Side-chain replacements in a nanobody against a bacterial HAD-superfamily hydrolase

The site on this hydrolase (subfamily IA, variant 3) posed a mixed chemical problem. Its helices and loops presented nonpolar side chains beside charged ones, along with exposed backbone groups. A binder had to cover the nonpolar surface without leaving the polar groups buried and unpaired. All structures and binding outcomes described here were computed, and none was measured.

Target sequence: MKLVERPKAVFWDIDGTLITTEGLHFEVIRDWCAGHGYLLTEEANIELLGKTMPEKWAILQPRLPAGLTEDAFRADCACAYMAGLRADMMRPGPVAAVKRLHTLGVLQAAVSNGEAPVIEANLRVLGLWELMAFTVCGNDVACGKPAPDPYQEAARRAGLAPHECMAVEDSIVGVTSAVTGGLVTLAWPEADAGAPVELPGATLTLRDDADFPWAAFEA

Starting nanobody: QVQLQESGGGLVQAGESLRLSCAASGGTSSISELGWFRQAPGKEREFVASIALNRSYPYAMDFVKGRFTISRDNSKNTLYLQMNSLKPEDTAVYYCAAIVGDRFDTDEDAYDYWGQGTQVTVSS

Predicted structure:
């Protein structure tokens, strides 16, 4: 289905959508675990993908020495992530789209399972912090993605019905969250992500940055 | 403690314009968002428009978009609502409100400080 009406707001996923961060997130958690005597492999990291930091902690805690805390895990990993964050991790197409939508007067926000300081750091390194009206982080909702809660909260803050809002996502977890939330859902996976797979339930999956539905916003 | 005082309300004819002002004082460096709400007779208070102090864009609800413009004068700590092409359904008490911290929200419960309101009446 094509966009028929102009979305009144656009809500952006961050990791994988605006900025390529999977490698840095893995390195940060792996190095933290290794400092405490647990070797986190790439295979074991698959369990953690797309989860909030409390959910990651629940998975990791049984494999770690007694006496470590969730608070230390979250704080130390956030600090290490922000120290390793670089502007060249950006996805140029999506970042340019945020800037262009801003010039069109479209309300925009970021919606992420991540921690608030990490979300802010990502948006600042991309030069997008000033263009977002607000952020919804993992701690702002009872259930993170793939639950609809994060996108429904974004729509509530904007004073809009979910169907008046567009979500931009790169992953099955995020698309499920937005679709279940009742949002118009644009899937924008990275160009080198392998086979061209439509994410189930997405209103549109971009194959090329040029396919962004500008006509819906410029009418 | 932040204090907000509205002014500029009054009686106007449909199609005319009016500018509301909101003077902010006391501890204003903590404010992240200034906004306007309105309450028509017999209705709940509703969000109209807001402007972020730490980000460079205003936001207005569709029912007033294109007719109302929110702005501010940082040198005078004053928020404005320019209301053009007024309609009888714009008749309401208009409230200035502020959020402390870095949170945008259209829900009145998110707003920490409120003015006492100024009446706007638009006759047909």
């Amino acid at each position: 289905m094509k966009l028929v009406e102009r979305p009144k707001a656009v809500f952006w996923d961050i990791d994988g959508t605006l900025i390529t961060t999977e490698g840095l997130h893995f390195e940060v958690i792996r190095d933290w675990c290794a400092g405490h005597g647990y070797l986190l492999t790439e295979e074991a990291n698959i369990e953690l993908l797309g989860k909030t930091m409390p959910e990651k902690w629940a998975i990791l805690q049984p494999r770690l020495p007694a006496g470590l805390t969730e608070d230390a895990f979250r704080a130390d990993c956030a600090c290490a992530y922000m120290a390793g964050l670089r502007a060249d991790m950006m996805r140029p197409g999506p970042v340019a789209a945020v800037k262009r939508l801003h010039t069109l007067g479209v309300l925009q926000a970021a919606v992420s399972n991540g921690e608030a300081p990490v979300i802010e750091a990502n948006l600042r390194v991309l030069g997008l912090w000033e263009l977002m009206a607000f952020t919804v982080c993992g701690n702002d909702v009872a259930c993170g993605k793939p639950a609809p809660d994060p996108y429904q909260e974004a729509a509530r803050r904007a004073g809009l019905a979910p169907h008046e809002c567009m979500a931009v996502e790169d992953s099955i977890v995020g698309v499920t969250s937005a679709v279940t939330g009742g949002l118009v859902t644009l899937a924008w996976p990275e160009a080198d992500a392998g086979a061209p797979v439509e994410l189930p339930g997405a209103t549109l999956t971009l194959r090329d940055d040029a396919d962004f539905p500008w006509a819906a916003f410029e009418a | 403690q932040v204090q907000l005082q509205e002014s500029g309300g009054g009686l106007v004819q449909a199609g005319e314009s009016l500018r509301l002002s909101c003077a902010a004082s006391g501890g204003t460096s903590s404010i992240s968002e200034l906004g306007w709400f309105r309450q028509a007779p017999g209705k709940e208070r509703e969000f109209v428009a807001s402007i972020a102090l730490n980000r460079s864009y205003p936001y207005a609800m569709d029912f007033v978009k294109g007719r109302f413009t929110i702005s501010r004068d940082n040198s005078k700590n004053t928020l404005y609502l320019q209301m053009n092409s007024l309609k009888p359904e714009d008749t309401a008490v208009y409230y200035c409100a502020a959020i402390v911290g870095d949170r945008f929200d259209t829900d009145e419960d998110a707003y920490d400080y409120w003015g006492q309101g100024t009446q706007v009446t638009v006759s047909s």

Residues were numbered sequentially along each chain, not by an antibody scheme. The starting nanobody met the target mainly through its CDR2 and CDR3 loops. Each step replaced nanobody residues in the working design, the best obtained up to that point, and was compared with it.

Step 1. Y59R replaced a CDR2 tyrosine that packed against target L107 and hydrogen-bonded to the backbone of target A158. Predicted binding was reduced, and the tyrosine stayed. The arginine only grazed target A133, and nanobody D62 lost its packing and salt bridge with target K8. A flexible, charged chain probably could not substitute for a ring lying against leucine.

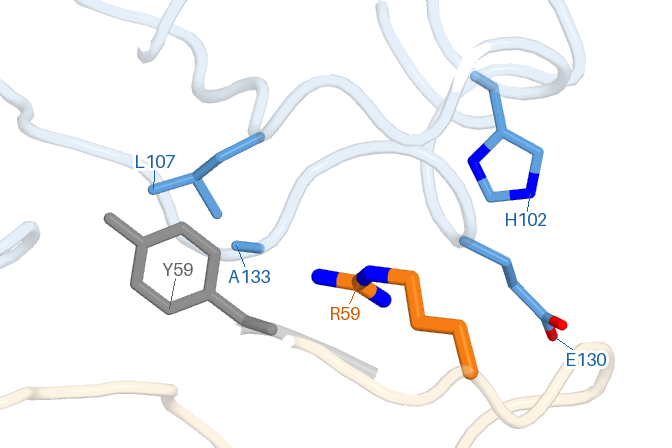
Y59R near target L107 and A133, with the old binder overlaid on the new pose, the old side chain in gray, the new in orange and target residues in blue. Only one of the repeated predictions is pictured each time, with dashes for its possible hydrogen bonds; the text goes by what most predictions agree on, which may be fewer bonds.

Step 2. F104H and D105S altered CDR3, where F104 rested on target A133 and F134, and D105 formed a salt bridge with target R156 and packed against target R157. Predicted binding fell sharply, and both were discarded. The complex could not be modelled with confidence. A more polar ring and a missing negative charge were both plausible causes.

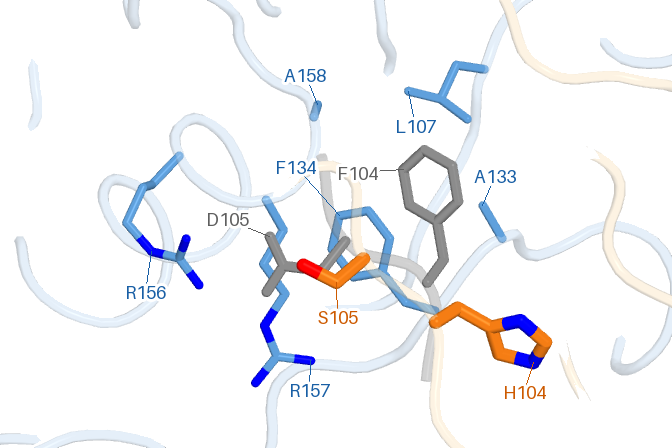
F104H and D105S overlaid on the earlier pose, near target A133, F134, R156 and R157.

Step 3. S56K replaced a CDR2 serine in marginal contact with target H102 and E130, while D105E lengthened the partner of target R156. The pair greatly reduced predicted binding and was dropped. No reliable pose emerged. Glutamate preserved the charge but may have misplaced it, or the lysine may have crowded CDR2.

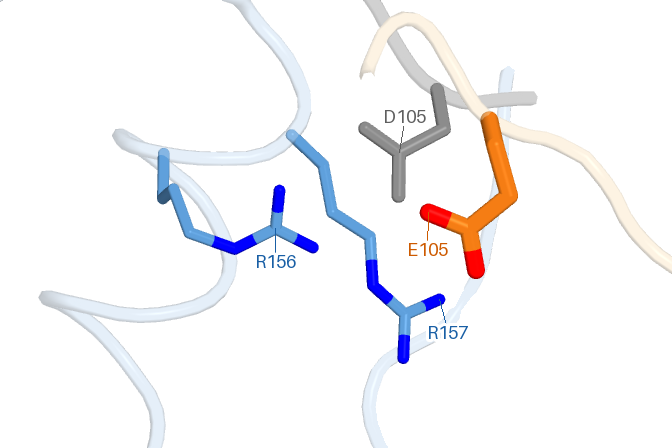
D105E overlaid on the earlier pose, beside target R156 and R157.

Step 4. N54S shortened a CDR2 residue that brushed target E130, and A110Y and Y111F changed CDR3 positions without stable target contacts. Predicted binding improved, and all three entered the working design. Y110 packed against target R156, while S54 and F111 made no lasting contact. Nanobody R55 lost a backbone hydrogen bond to target A133, and F104 lost its packing there. An aromatic ring suits the flat, charged end of arginine and may have explained the gain, but Y110 was not tested alone.

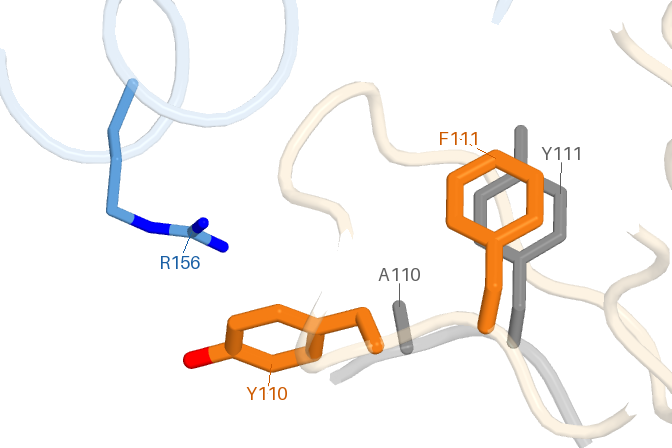
A110Y and Y111F, shown with target R156.

Step 5. D102I and F104V changed a CDR3 aspartate with no steady target contact and the ring lying on target F134. A large reduction in predicted binding followed, and neither was kept. The variant had no dependable pose. Valine may have been too short to reach the target's ring, or the aspartate may have supported the loop's shape.

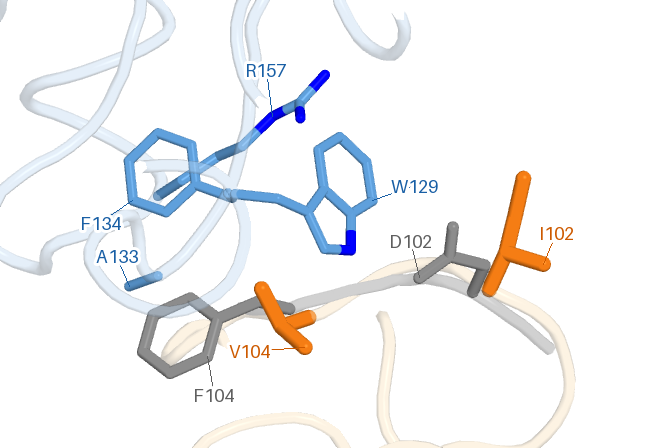
F104V and D102I overlaid on the earlier pose, near target W129, A133, F134 and R157.

Step 6. A52T enlarged a CDR2 residue that had no persistent contact with the target. This improved predicted binding and was carried forward. The threonine made only glancing contact with target A133. It may have filled a small gap or steadied CDR2, although so light a touch did not clearly explain the gain.

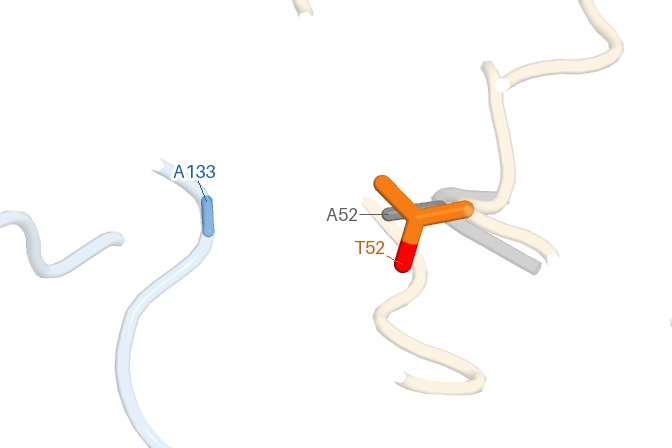
A52T beside target A133.

Step 7. Y59E, F104D and D105N were introduced together. Y59 lay against target L107 and A158 and bonded to the latter's backbone, F104 lay against target F134 and R157, and D105 paired with target R156. Predicted binding was much reduced, and the set was rejected. No confident placement was found. Putting carboxylates against nonpolar surface while neutralizing a salt-bridge partner offered several likely causes.

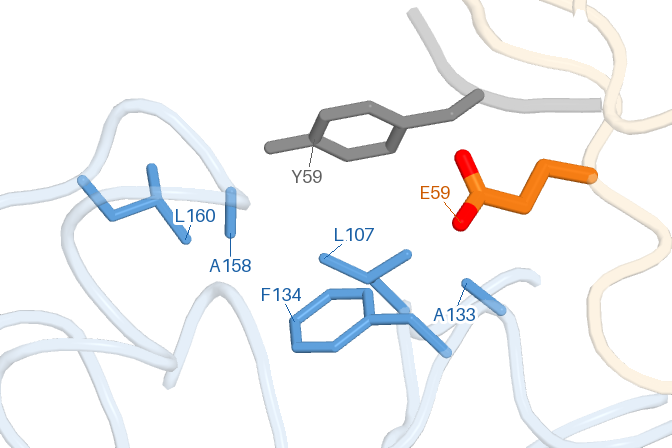
Y59E overlaid on the earlier pose, near target L107, A158 and L160.

Step 8. S32D and E33L replaced CDR1 residues, neither of which steadily touched the target. Predicted binding was improved, so both joined the working design. The new side chains also stayed clear of the target, but nanobody F104 regained its packing on target A133. An indirect effect on the neighboring loops was possible, though the contacts did not establish one.

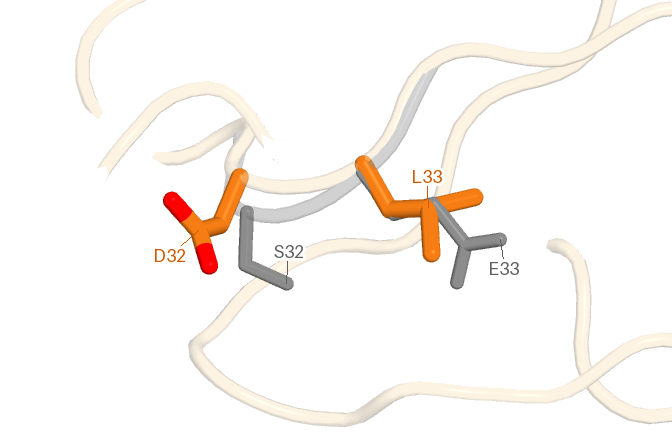
S32D and E33L, with no target residue close enough to be drawn.

Step 9. D109N removed a charge from a CDR3 position without a stable target partner. Predicted binding was essentially unchanged, and the aspartate was retained. The asparagine found no partner either, although nanobody R55 gained a hydrogen bond to the backbone of target W129. The charge at this position appeared to matter little.

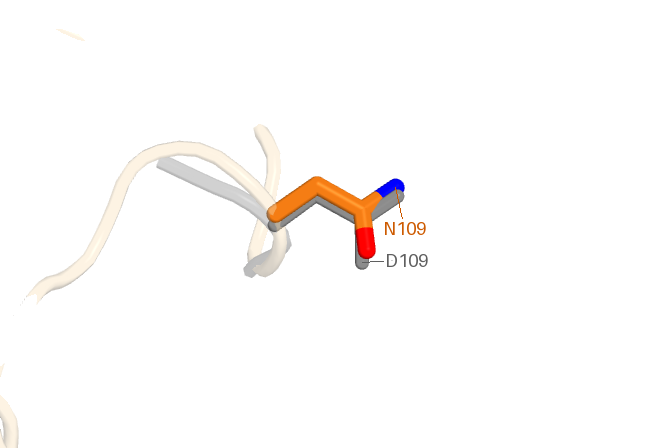
D109N, with no target residue near enough to be shown.

Step 10. R55Y and T106V affected both main loops. In CDR2, R55 packed on target W129 and hydrogen-bonded to the backbone of target M132. In CDR3, T106 packed on target A158, formed a backbone-to-backbone hydrogen bond with target R157, and also bonded to the backbone of target R157 and G159. Predicted binding dropped steeply, and both original residues stayed. The pose was uncertain. Valine matched threonine's shape without its hydroxyl, and tyrosine lacked arginine's charged tip, so either could have left target backbone unpaired.

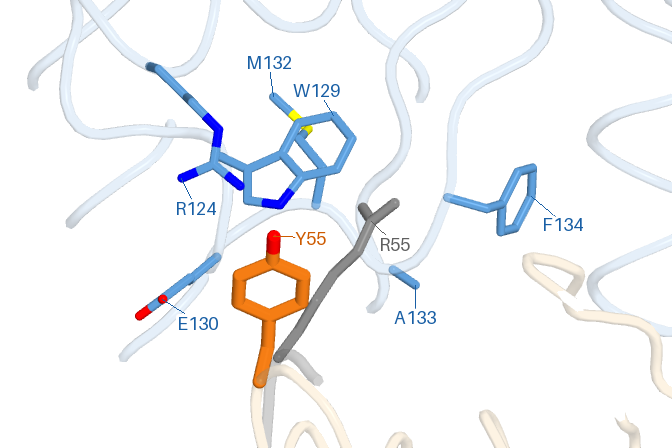
R55Y overlaid on the earlier pose, near target W129, E130 and M132.

Step 11. R55V, T106G and Y110S shrank the residues contacting target W129 and M132, target R157 to G159, and target R156, respectively. The combination strongly reduced predicted binding and was set aside. No trustworthy complex was obtained. Lost packing, lost hydrogen bonds and a more flexible CDR3 could each have contributed.

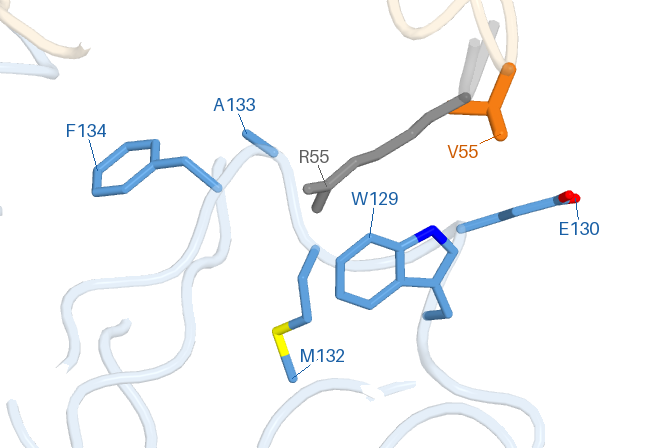
R55V overlaid on the earlier pose, near target W129, M132 and A133.

Step 12. T106A alone trimmed the threonine that sat against target R157, A158 and G159. Predicted binding was greatly reduced, and threonine was kept. This single replacement left no convincing pose. Because alanine retained the main-chain groups, the result pointed to the side chain, probably its hydroxyl bonding to target backbone together with its close fit. That reading was consistent with the valine and glycine variants.

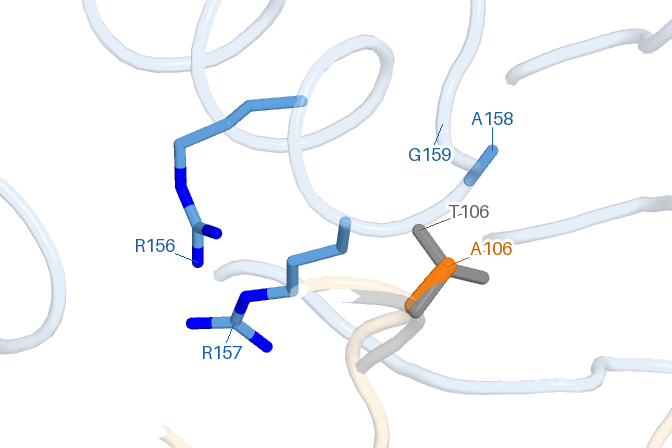
T106A overlaid on the earlier pose, beside target R157, A158 and G159.

Step 13. Y57F, F104V and D107W were combined. Y57 in CDR2 packed against target L107, L131, M132 and A133 and hydrogen-bonded to the backbone of target Q108. F104 contacted target A133, F134 and R157, while D107 in CDR3 only skimmed target R156. The result was a large reduction in predicted binding, and none was adopted. The binder could not be placed reliably. The missing hydroxyl, missing ring and added bulk were all possible causes.

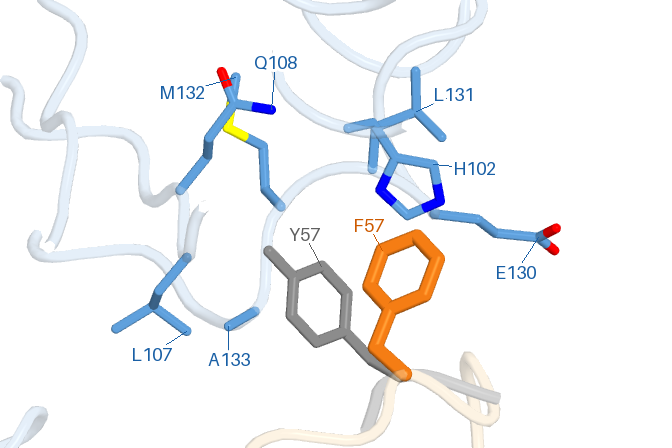
Y57F overlaid on the earlier pose, near target L107, Q108, L131, M132 and A133.

Step 14. Y59D and Y110R put charges in place of the tyrosines lying on target L107 and A158 and on target R156, respectively. Predicted binding was reduced severely, and both tyrosines remained. No credible pose resulted. Aspartate probably covered the nonpolar surface poorly, and the new arginine may have repelled target R156.

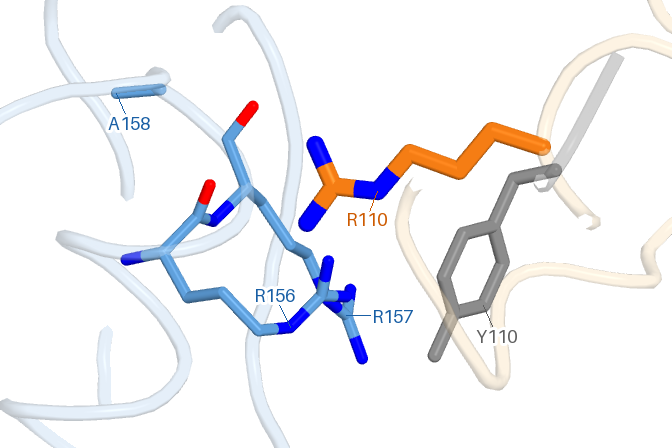
Y110R overlaid on the earlier pose, near target R156, R157 and A158.

Step 15. Y59F, D107S and Y110L changed the tyrosine bonded to the backbone of target A158, the aspartate skimming target R156, and the ring packed on that arginine. Predicted binding again fell far below that of the working design, which was retained. The pose remained unresolved. Nonpolar character alone seemed insufficient, but the losses of hydroxyl, charge and ring could not be separated.

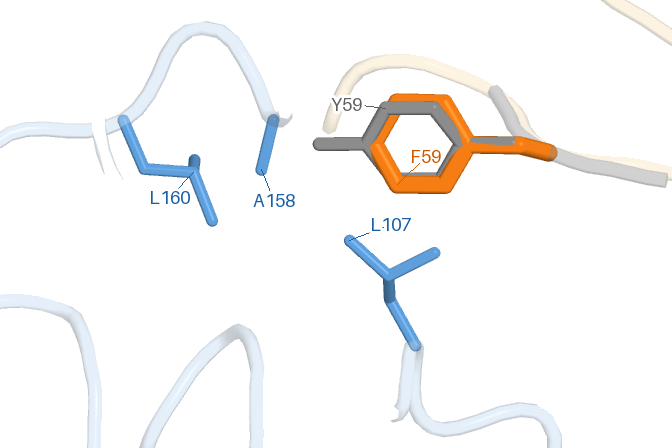
Y59F overlaid on the earlier pose, near target L107, A158 and L160.

Step 16. R55M substituted a long, uncharged chain for the arginine that packed on target W129 and bonded to the backbone of target M132. It greatly reduced predicted binding and was not kept. The methionine packed on target E130 instead, while nanobody Y57 gained packing on target H102 and a hydrogen bond to the backbone of target V106. These contacts evidently did not compensate. Arginine's hydrogen-bonding, positive tip was probably needed, consistent with the tyrosine and valine variants.

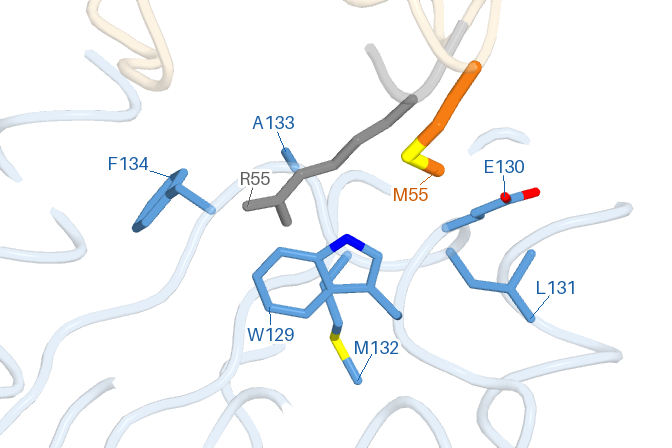
R55M near target W129, E130 and M132.

The best design was the one reached at step 8, carrying S32D, E33L, A52T, N54S, A110Y and Y111F. Its predicted binding was greatly improved over the start, and its interface was modelled with confidence.

Final nanobody: QVQLQESGGGLVQAGESLRLSCAASGGTSSIDLLGWFRQAPGKEREFVASITLSRSYPYAMDFVKGRFTISRDNSKNTLYLQMNSLKPEDTAVYYCAAIVGDRFDTDEDYFDYWGQGTQVTVSS

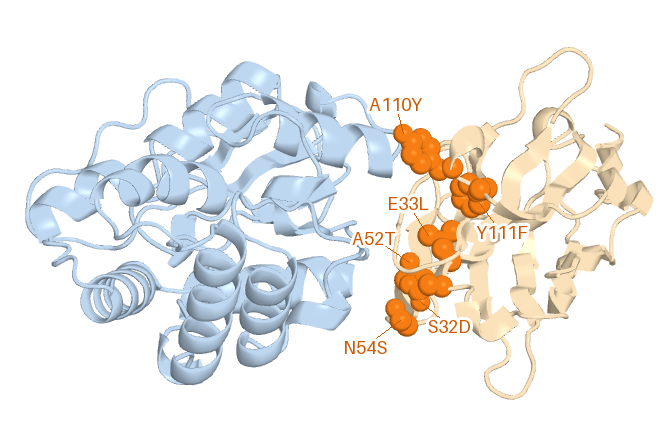
The whole final complex, with the target in pale blue, the binder in pale orange and side chains differing from the start as orange spheres.

The predictions favored a binder that combined packing with hydrogen bonds to the target's backbone. Single replacements gave the clearest support to arginine at nanobody position 55 for target W129 and M132, tyrosine at 59 for target L107 and A158, and threonine at 106 for target R157 to G159. Evidence from combined replacements was weaker, but favored tyrosine at 57 for the patch around target L107 and Q108, phenylalanine at 104 for target A133 and F134, and aspartate at 105 with tyrosine at 110 for target R156. Framework D62 paired with target K8 but was never varied.

The predictions argued against removing backbone-bonding groups, shrinking the aromatic residues, or placing charges on the nonpolar patches. Every gain came from positions that had barely contacted the target, if at all, so the favored course was to preserve the central contacts and adjust their surroundings, as threonine at 52 did.